The target was YtkD, a putative 8-oxo-dGTP diphosphatase, with this sequence: MIQVAFYDTAEDSVFDFAVIIAKKDGKWLLCRHKERTTWEFPGGHREKGERIEDAARRELFEETGAKDYTLQPICAYSCMKQGGDASFGMLYYADVKELGALPAFEIRETRLFDEFPDRKDFWTYSDIQPFLLRKVRELDIK

The starting design was a helical minibinder of 65 residues: MSILEEFKADVRLFVEEGASEETIRNLLKMFKVYFKHRGYSEEEIQRYIQLLFEEYERVMREVSQ

Here is the predicted structure of the unmutated complex.
């Protein structure tokens, strides 16, 4: 079981990855990996020498083709697996104004959702992503 | 519960679940930023981080038995 906890923020070097809770036209923007049938918010690991915000911007572009957007840091979070190490991520919110062509990387397609089915098998990271979404919603970000 | 006690609980949870020393050091860095952003003095921050490190050491002894 994965445990998620939330914190204000941290030094850039703490973060292993970024996740972007993205919206466009009032709907949630998700992506689906070529090798999966599940959905996830854009995100991924920081590359060597990369600042976490730059990783967030790179992943948002790579995974959705977003060209014009605002990006807001929300909070830090930890993911901890029983018997495993913990890792830290930076949670962002993005209001996407314009999408370009989807870059030819790991994502098969993107989609806009008003709502999500109440099924764990909808999410690639069912123990993490719903909690991140809930955190963003609780903060009433517009 | 005080923020120090909340952070001690976090340290305990991480150690009990098997977090590496590197991960604990990163957690303490995160706590240090929290204190700094809330206006704690450098003396207070150093004292609180030391107390949290002592909690780490205490729990490490417990789990290694």
């Amino acid at each position: 079981m994965i445990q998620v906890a939330f914190y204000d923020t941290a030094e850039d070097s703490v973060f292993d990855f970024a996740v972007i809770i993205a919206k466009k036209d009032g709907k949630w923007l998700l992506c689906r990996h070529k090798e999966r049938t599940t959905w996830e918010f854009p995100g991924g690991h920081r590359e060597k020498g990369e600042r976490i915000e730059d990783a967030a911007r790179r992943e948002l572009f790579e995974e959705t083709g977003a060209k014009d957007y605002t990006l807001q840091p929300i909070c830090a979070y930890s993911c901890m697996k029983q018997g495993g190490d913990a890792s830290f991520g930076m949670l962002y919110y993005a209001d996407v104004k314009e999408l370009g062509a989807l870059p030819a990387f790991e994502i098969r397609e993107t989609r806009l959702f008003d709502e999500f089915p109440d099924r764990k098998d909808f999410w690639t990271y069912s123990d993490i992503q719903p909690f991140l979404l809930r955190k963003v919603r609780e903060l009433d970000i517009k | 519960m005080s923020i120090l006690e909340e952070f001690k609980a976090d340290v305990r949870l991480f150690v009990e679940e098997g977090a590496s020393e590197e991960t604990i050091r990163n957690l303490l860095k995160m706590f240090k930023v929290y204190f700094k952003h809330r206006g704690y003095s450098e003396e207070e921050i150093q004292r609180y981080i030391q107390l949290l490190f002592e909690e780490y050491e205490r729990v490490m002894r417990e789990v290694s038995q």

The site brought together two stretches of the target. One ran from Q3, Y7 and D8 in strand structure, through a loop at T9 to E11, into a helix at S13 and V14. The other ran from S78 to F88, two strands joined by a turn at Q82 and G83. All structures and binding effects here were predicted by computation, and none was measured. The starting design, which had no reliable placement on the target, was the first baseline, meaning the best design so far, from which each variant was made.

We begin with E17->T + V33->L + H37->R, which improved predicted binding. The binder now took a defined position. On its first helix, T17 made a backbone-to-backbone hydrogen bond with target G83. On its second, L33 lay against target T9 and A10, and R37 also touched T9. The longer side chains may have helped it reach that loop, but no edit was tested alone. All three entered the baseline.

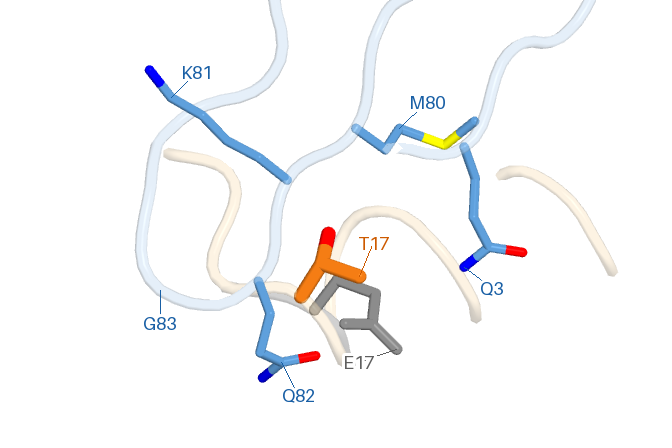
E17->T is shown near target M80 to G83, with the old side chain gray, the new one orange and target residues blue. Only one of the repeated predictions is pictured each time, with dashes for its possible hydrogen bonds; the discussion ignores those that don't recur across predictions.

F14->W + M30->L + L51->E gave a large predicted loss. Binder F14 had nestled among target S78, M80, A86 and F88, and binder M30 against target Y7, A10, V14 and F88, while L51, on the binder's third helix, had no consistent contact. The variant could not be placed reliably, and with two interface positions changed together, the cause was open.

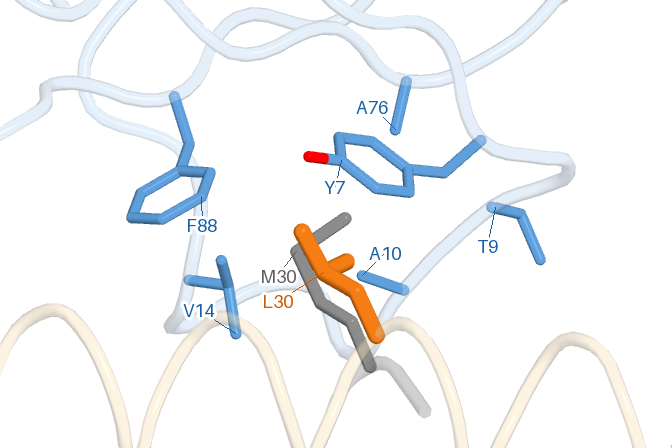
M30->L is shown with target Y7, A10, V14 and F88.

F14->W alone also ranked far lower. The fit against target S78, M80, A86 and F88 gave way to an uncertain pose. Tryptophan is aromatic too, but its double ring was probably too bulky for this spot. This edit was enough to account for the previous loss, leaving its two companions unjudged.

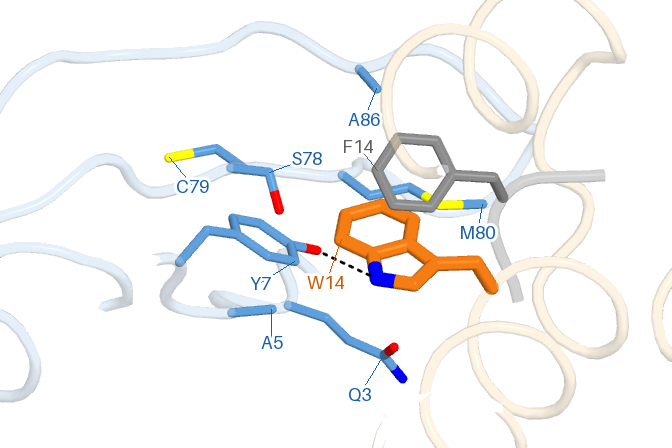
F14->W is shown with target Y7, S78, M80 and A86.

With L13->F, predicted binding was reduced. This first-helix leucine had rested against target Q3 and M80, and with phenylalanine no dependable pose emerged. A rigid ring may have been harder to accommodate there than the smaller leucine.

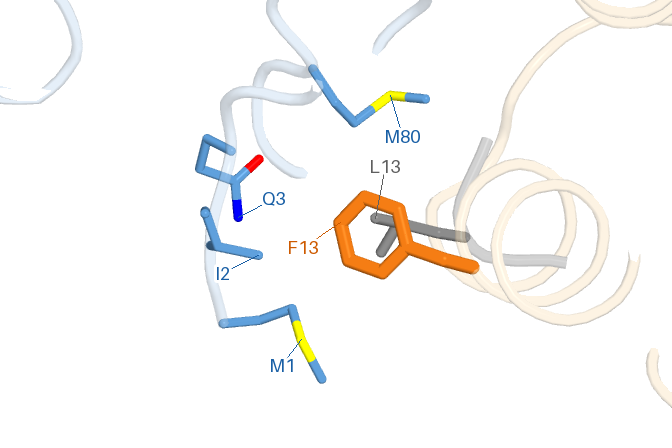
L13->F is shown beside target Q3 and M80.

D10->G + F14->P made a much poorer predicted binder, with no settled position. Binder D10 had only grazed target Y7, whereas binder F14 had been seated against the paired strands. Besides the loss of that ring, the first helix itself may have suffered, since proline lacks the backbone hydrogen a helix uses and glycine favors disorder.

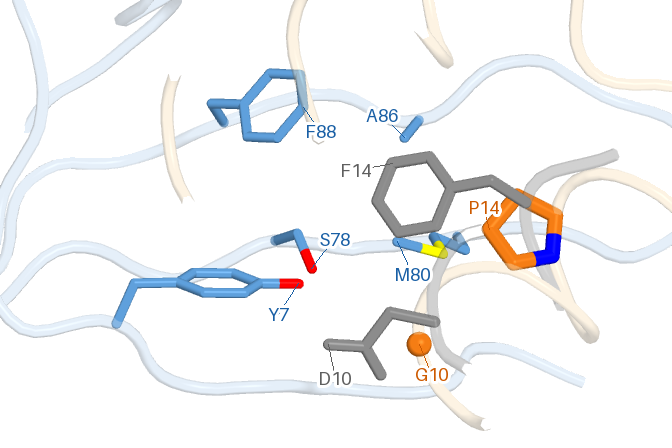
F14->P and D10->G are shown with target Y7, S78, M80, A86 and F88.

M30->V brought a large predicted gain and became part of the baseline. On the second helix, valine kept methionine's contacts with target Y7 and F88 but gave up A10 and V14, and binder T23 also lost touch with target F88. The contacts therefore did not explain the gain. Possibly a compact, branched side chain sat more easily against the two rings than a long, flexible one.

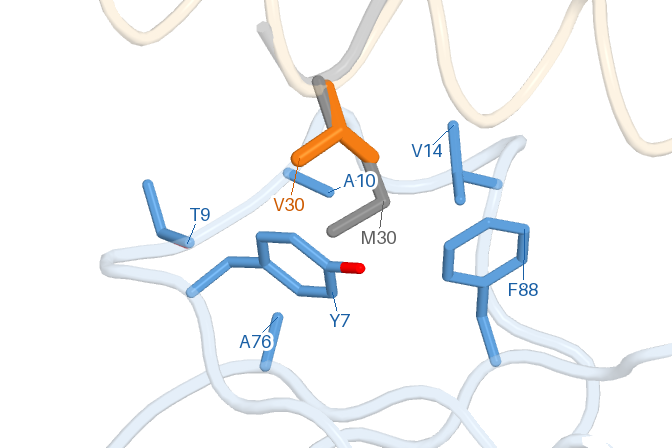
M30->V is shown with target Y7, A10, V14 and F88.

Against this new baseline, F14->W + T17->N + Y34->Q ranked far lower. Previously, binder F14 had met the strands, T17 had bonded to the backbone of target G83, and binder Y34 had brushed target D8. Afterwards there was no trustworthy pose. Tryptophan was the likely culprit, so little could be learned about the other two edits.

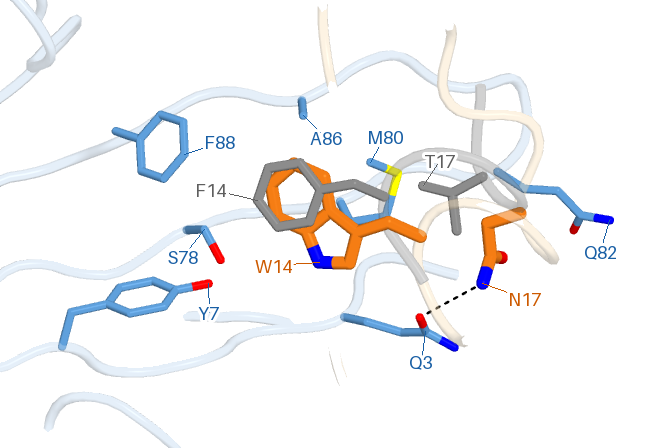
F14->W and T17->N are shown with target S78, M80, Q82, A86 and F88.

L13->F + T17->S was expected to reduce affinity. Binder F13 still touched target Q3 and M80. Binder S17 kept the backbone bond to target G83, and added contact with M80 and a hydrogen bond to Q82. However, binder F14 lost target S78 and F88. One reading is that the new ring disturbed its neighbor, costing more than serine's new contacts could repay.

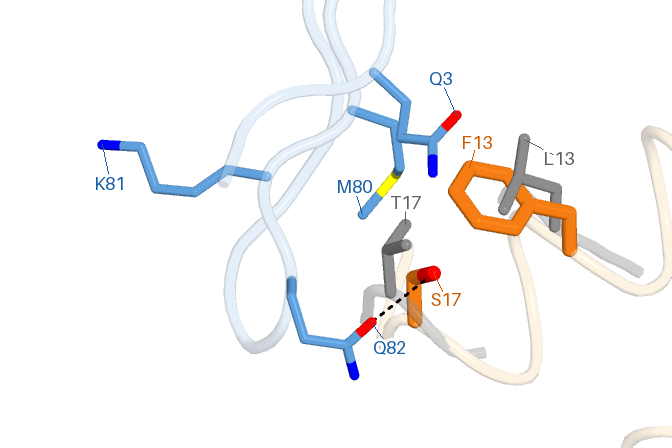
T17->S and L13->F are shown with target Q3, M80, K81 and Q82.

F14->W, now tried alone on the baseline carrying V30, greatly reduced predicted binding. Where phenylalanine had fitted against target S78, M80, A86 and F88, tryptophan again left the placement unresolved. The improvement on the second helix apparently could not compensate for a larger ring on the first.

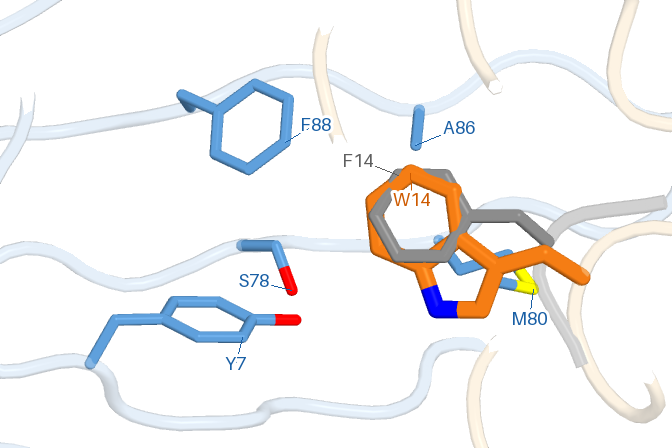
F14->W is shown among target Y7, S78, M80, A86 and F88.

F14->L + L27->Y + K29->L produced a large predicted loss and no convincing pose. Leucine removed the flat aromatic face at binder position 14. On the second helix, L27 had lain against target Y7 and F88, where tyrosine may have been too large, while binder K29 had made no lasting contact. Either of the first two edits could have been responsible.

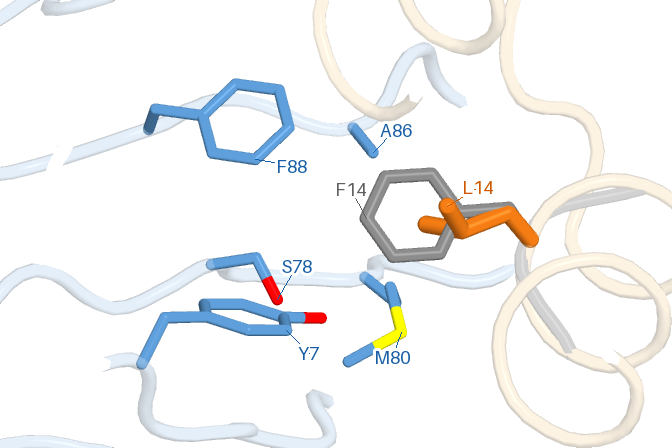
F14->L is shown with target S78, M80, A86 and F88, with the variant laid onto the baseline's pose.

F14->L + Y34->A + R38->Q was a far poorer predicted binder, again without a clear position. Along with the ring at 14, it removed two binder side chains that had met target D8: Y34, only lightly, and R38, through a salt bridge. Neutral glutamine cannot supply that charge pairing, so both packing and electrostatics may have suffered.

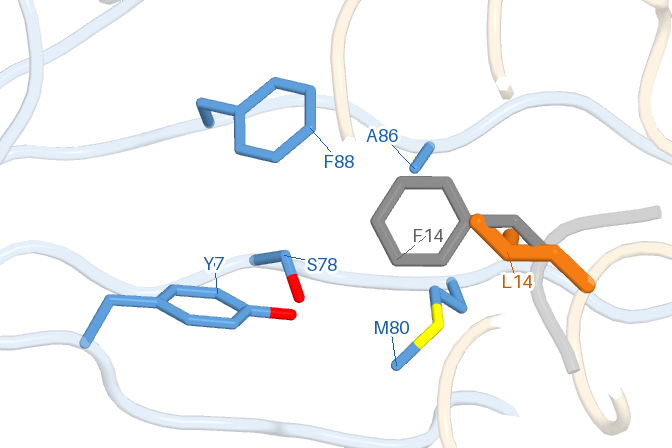
F14->L is shown with target Y7, S78, M80, A86 and F88.

With L13->M + L27->K, predicted binding was sharply reduced. Binder L13 had touched target Q3 and M80, and binder L27 target Y7 and F88, but the variant had no reliable placement. Methionine is a fairly mild replacement for leucine. Lysine was the likelier problem, because burying its charged end means stripping away water.

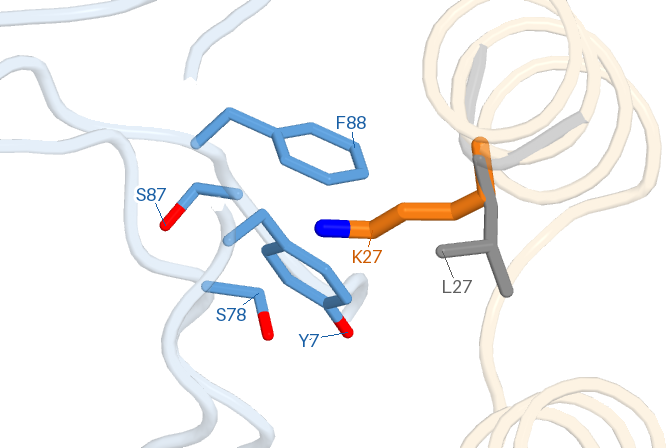
L27->K is shown with target Y7, S78, S87 and F88, with the variant laid onto the baseline's pose.

F14->I + T17->E ranked far below the baseline. With the pose uncertain, neither the packing on the strands nor the bond to target G83 could be confirmed. Isoleucine is hydrophobic but probably could not cover the surface that a ring did. The other edit restored the starting glutamate, whose side chain cannot donate hydrogen bonds to the target's turn when charged.

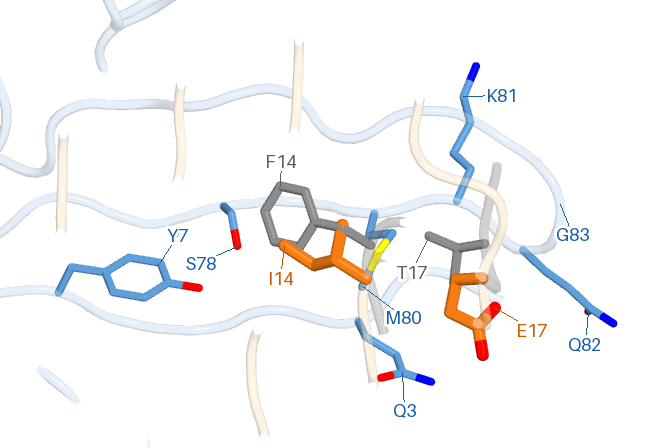
T17->E and F14->I are shown with target S78 and M80 to G83.

T17->N + V30->I improved predicted binding, and both edits joined the baseline. Where threonine had bonded only to target G83, N17 lay against target M80 and Q82 and hydrogen-bonded to the backbone of K81, G83 and G84, with its own backbone also bonding to G84. An amide can both donate and accept hydrogen bonds, which plausibly suited this turn.

Binder I30 kept target Y7 and F88 and regained A10 and V14, combining valine's branching with a little more reach. Nearby, binder T23 gained a hydrogen bond to the backbone of target A86 and contact with F88, while binder L13 let go of target Q3. Both edits added contacts, so neither could claim the gain alone.

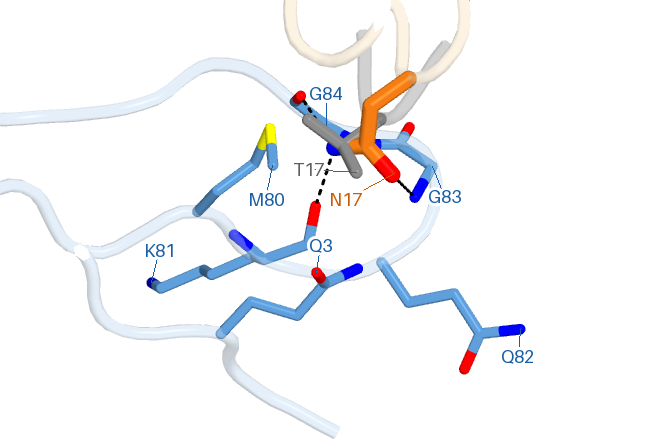
T17->N is shown with target Q3 and M80 to G84.

F14->W + Y34->Q was expected to reduce affinity greatly. It replaced the binder's ring on the strands and its glancing contact with target D8, and no credible pose remained. This matched every earlier variant with tryptophan at 14, suggesting that the added hydrogen bonds at the turn could not offset it.

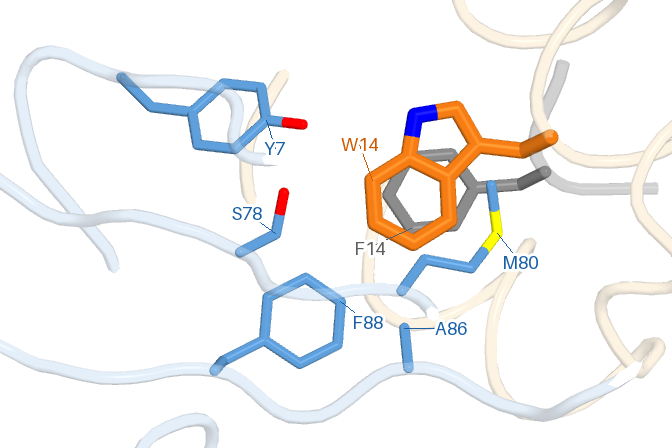
F14->W is shown against target Y7, S78, M80, A86 and F88.

T23->D + I30->V gave a large predicted loss. Binder T23, early in the second helix, had hydrogen-bonded to target D85 and the backbone of A86, and had touched A86 and F88. Aspartate kept only the packing against A86, and its charge may have been repelled by D85. Valine again fell short of target A10 and V14.

Other contacts shifted too. Binder N17 lost its bonds to target K81 and G83, and binder L13 traded target M80 for Q3. A new hydrogen bond from binder D10 to target Y7 and contact between binder A19 and target M80 did not compensate. Since valine had served well before, aspartate was the stronger suspect, though it was never tested alone.

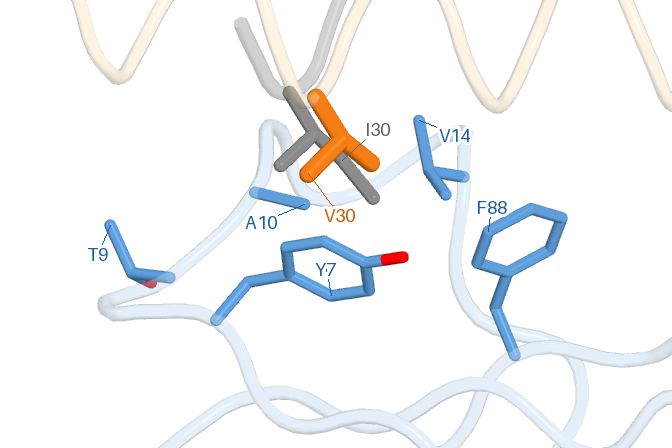
I30->V is shown with target Y7, A10, V14 and F88.

The best design overall carried E17->N + M30->I + V33->L + H37->R relative to the start. It was a far better predicted binder, with a confidently modelled interface and this sequence: MSILEEFKADVRLFVENGASEETIRNLLKIFKLYFKRRGYSEEEIQRYIQLLFEEYERVMREVSQ

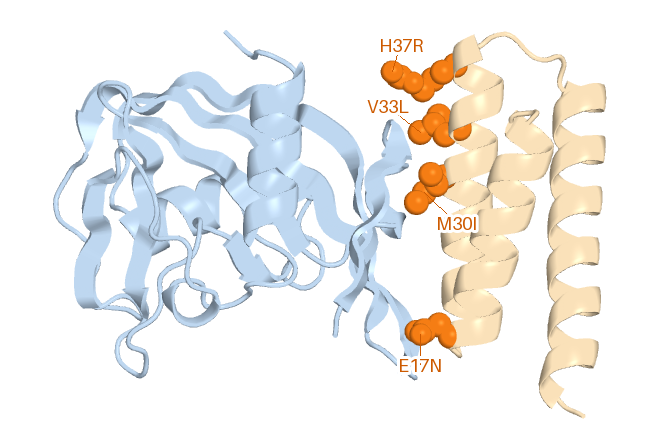
The whole final complex is shown with the target pale blue, the binder pale orange and the side chains that differ from the start as orange spheres.

So what did this target want from a binder? The predictions favored a closely fitted hydrophobic center, with binder F14 against target S78, M80, A86 and F88, and binder L27 and a branched residue at 30 against target Y7 and F88. Valine at 30 was the only edit to give a predicted gain on its own, and isoleucine served in the best design. Leucine was favored at binder position 13, beside target M80.

Around that center, they favored matched polar groups: binder N17 for the backbone of the target's turn, binder S20 and T23 for target D85, and binder R37 and R38 for salt bridges with target D8. Binder L33 covered target T9 and A10. Support for these positions came from modelled contacts and combined edits, so it was less direct.

The predictions argued most clearly against tryptophan at binder position 14, and every variant lacking phenylalanine there ranked far lower. They also disfavored phenylalanine at 13 and, more tentatively, bulk or charge at 27, an acid at 17 or 23, loss of the positive charge at 38, and helix-breaking residues in the first helix.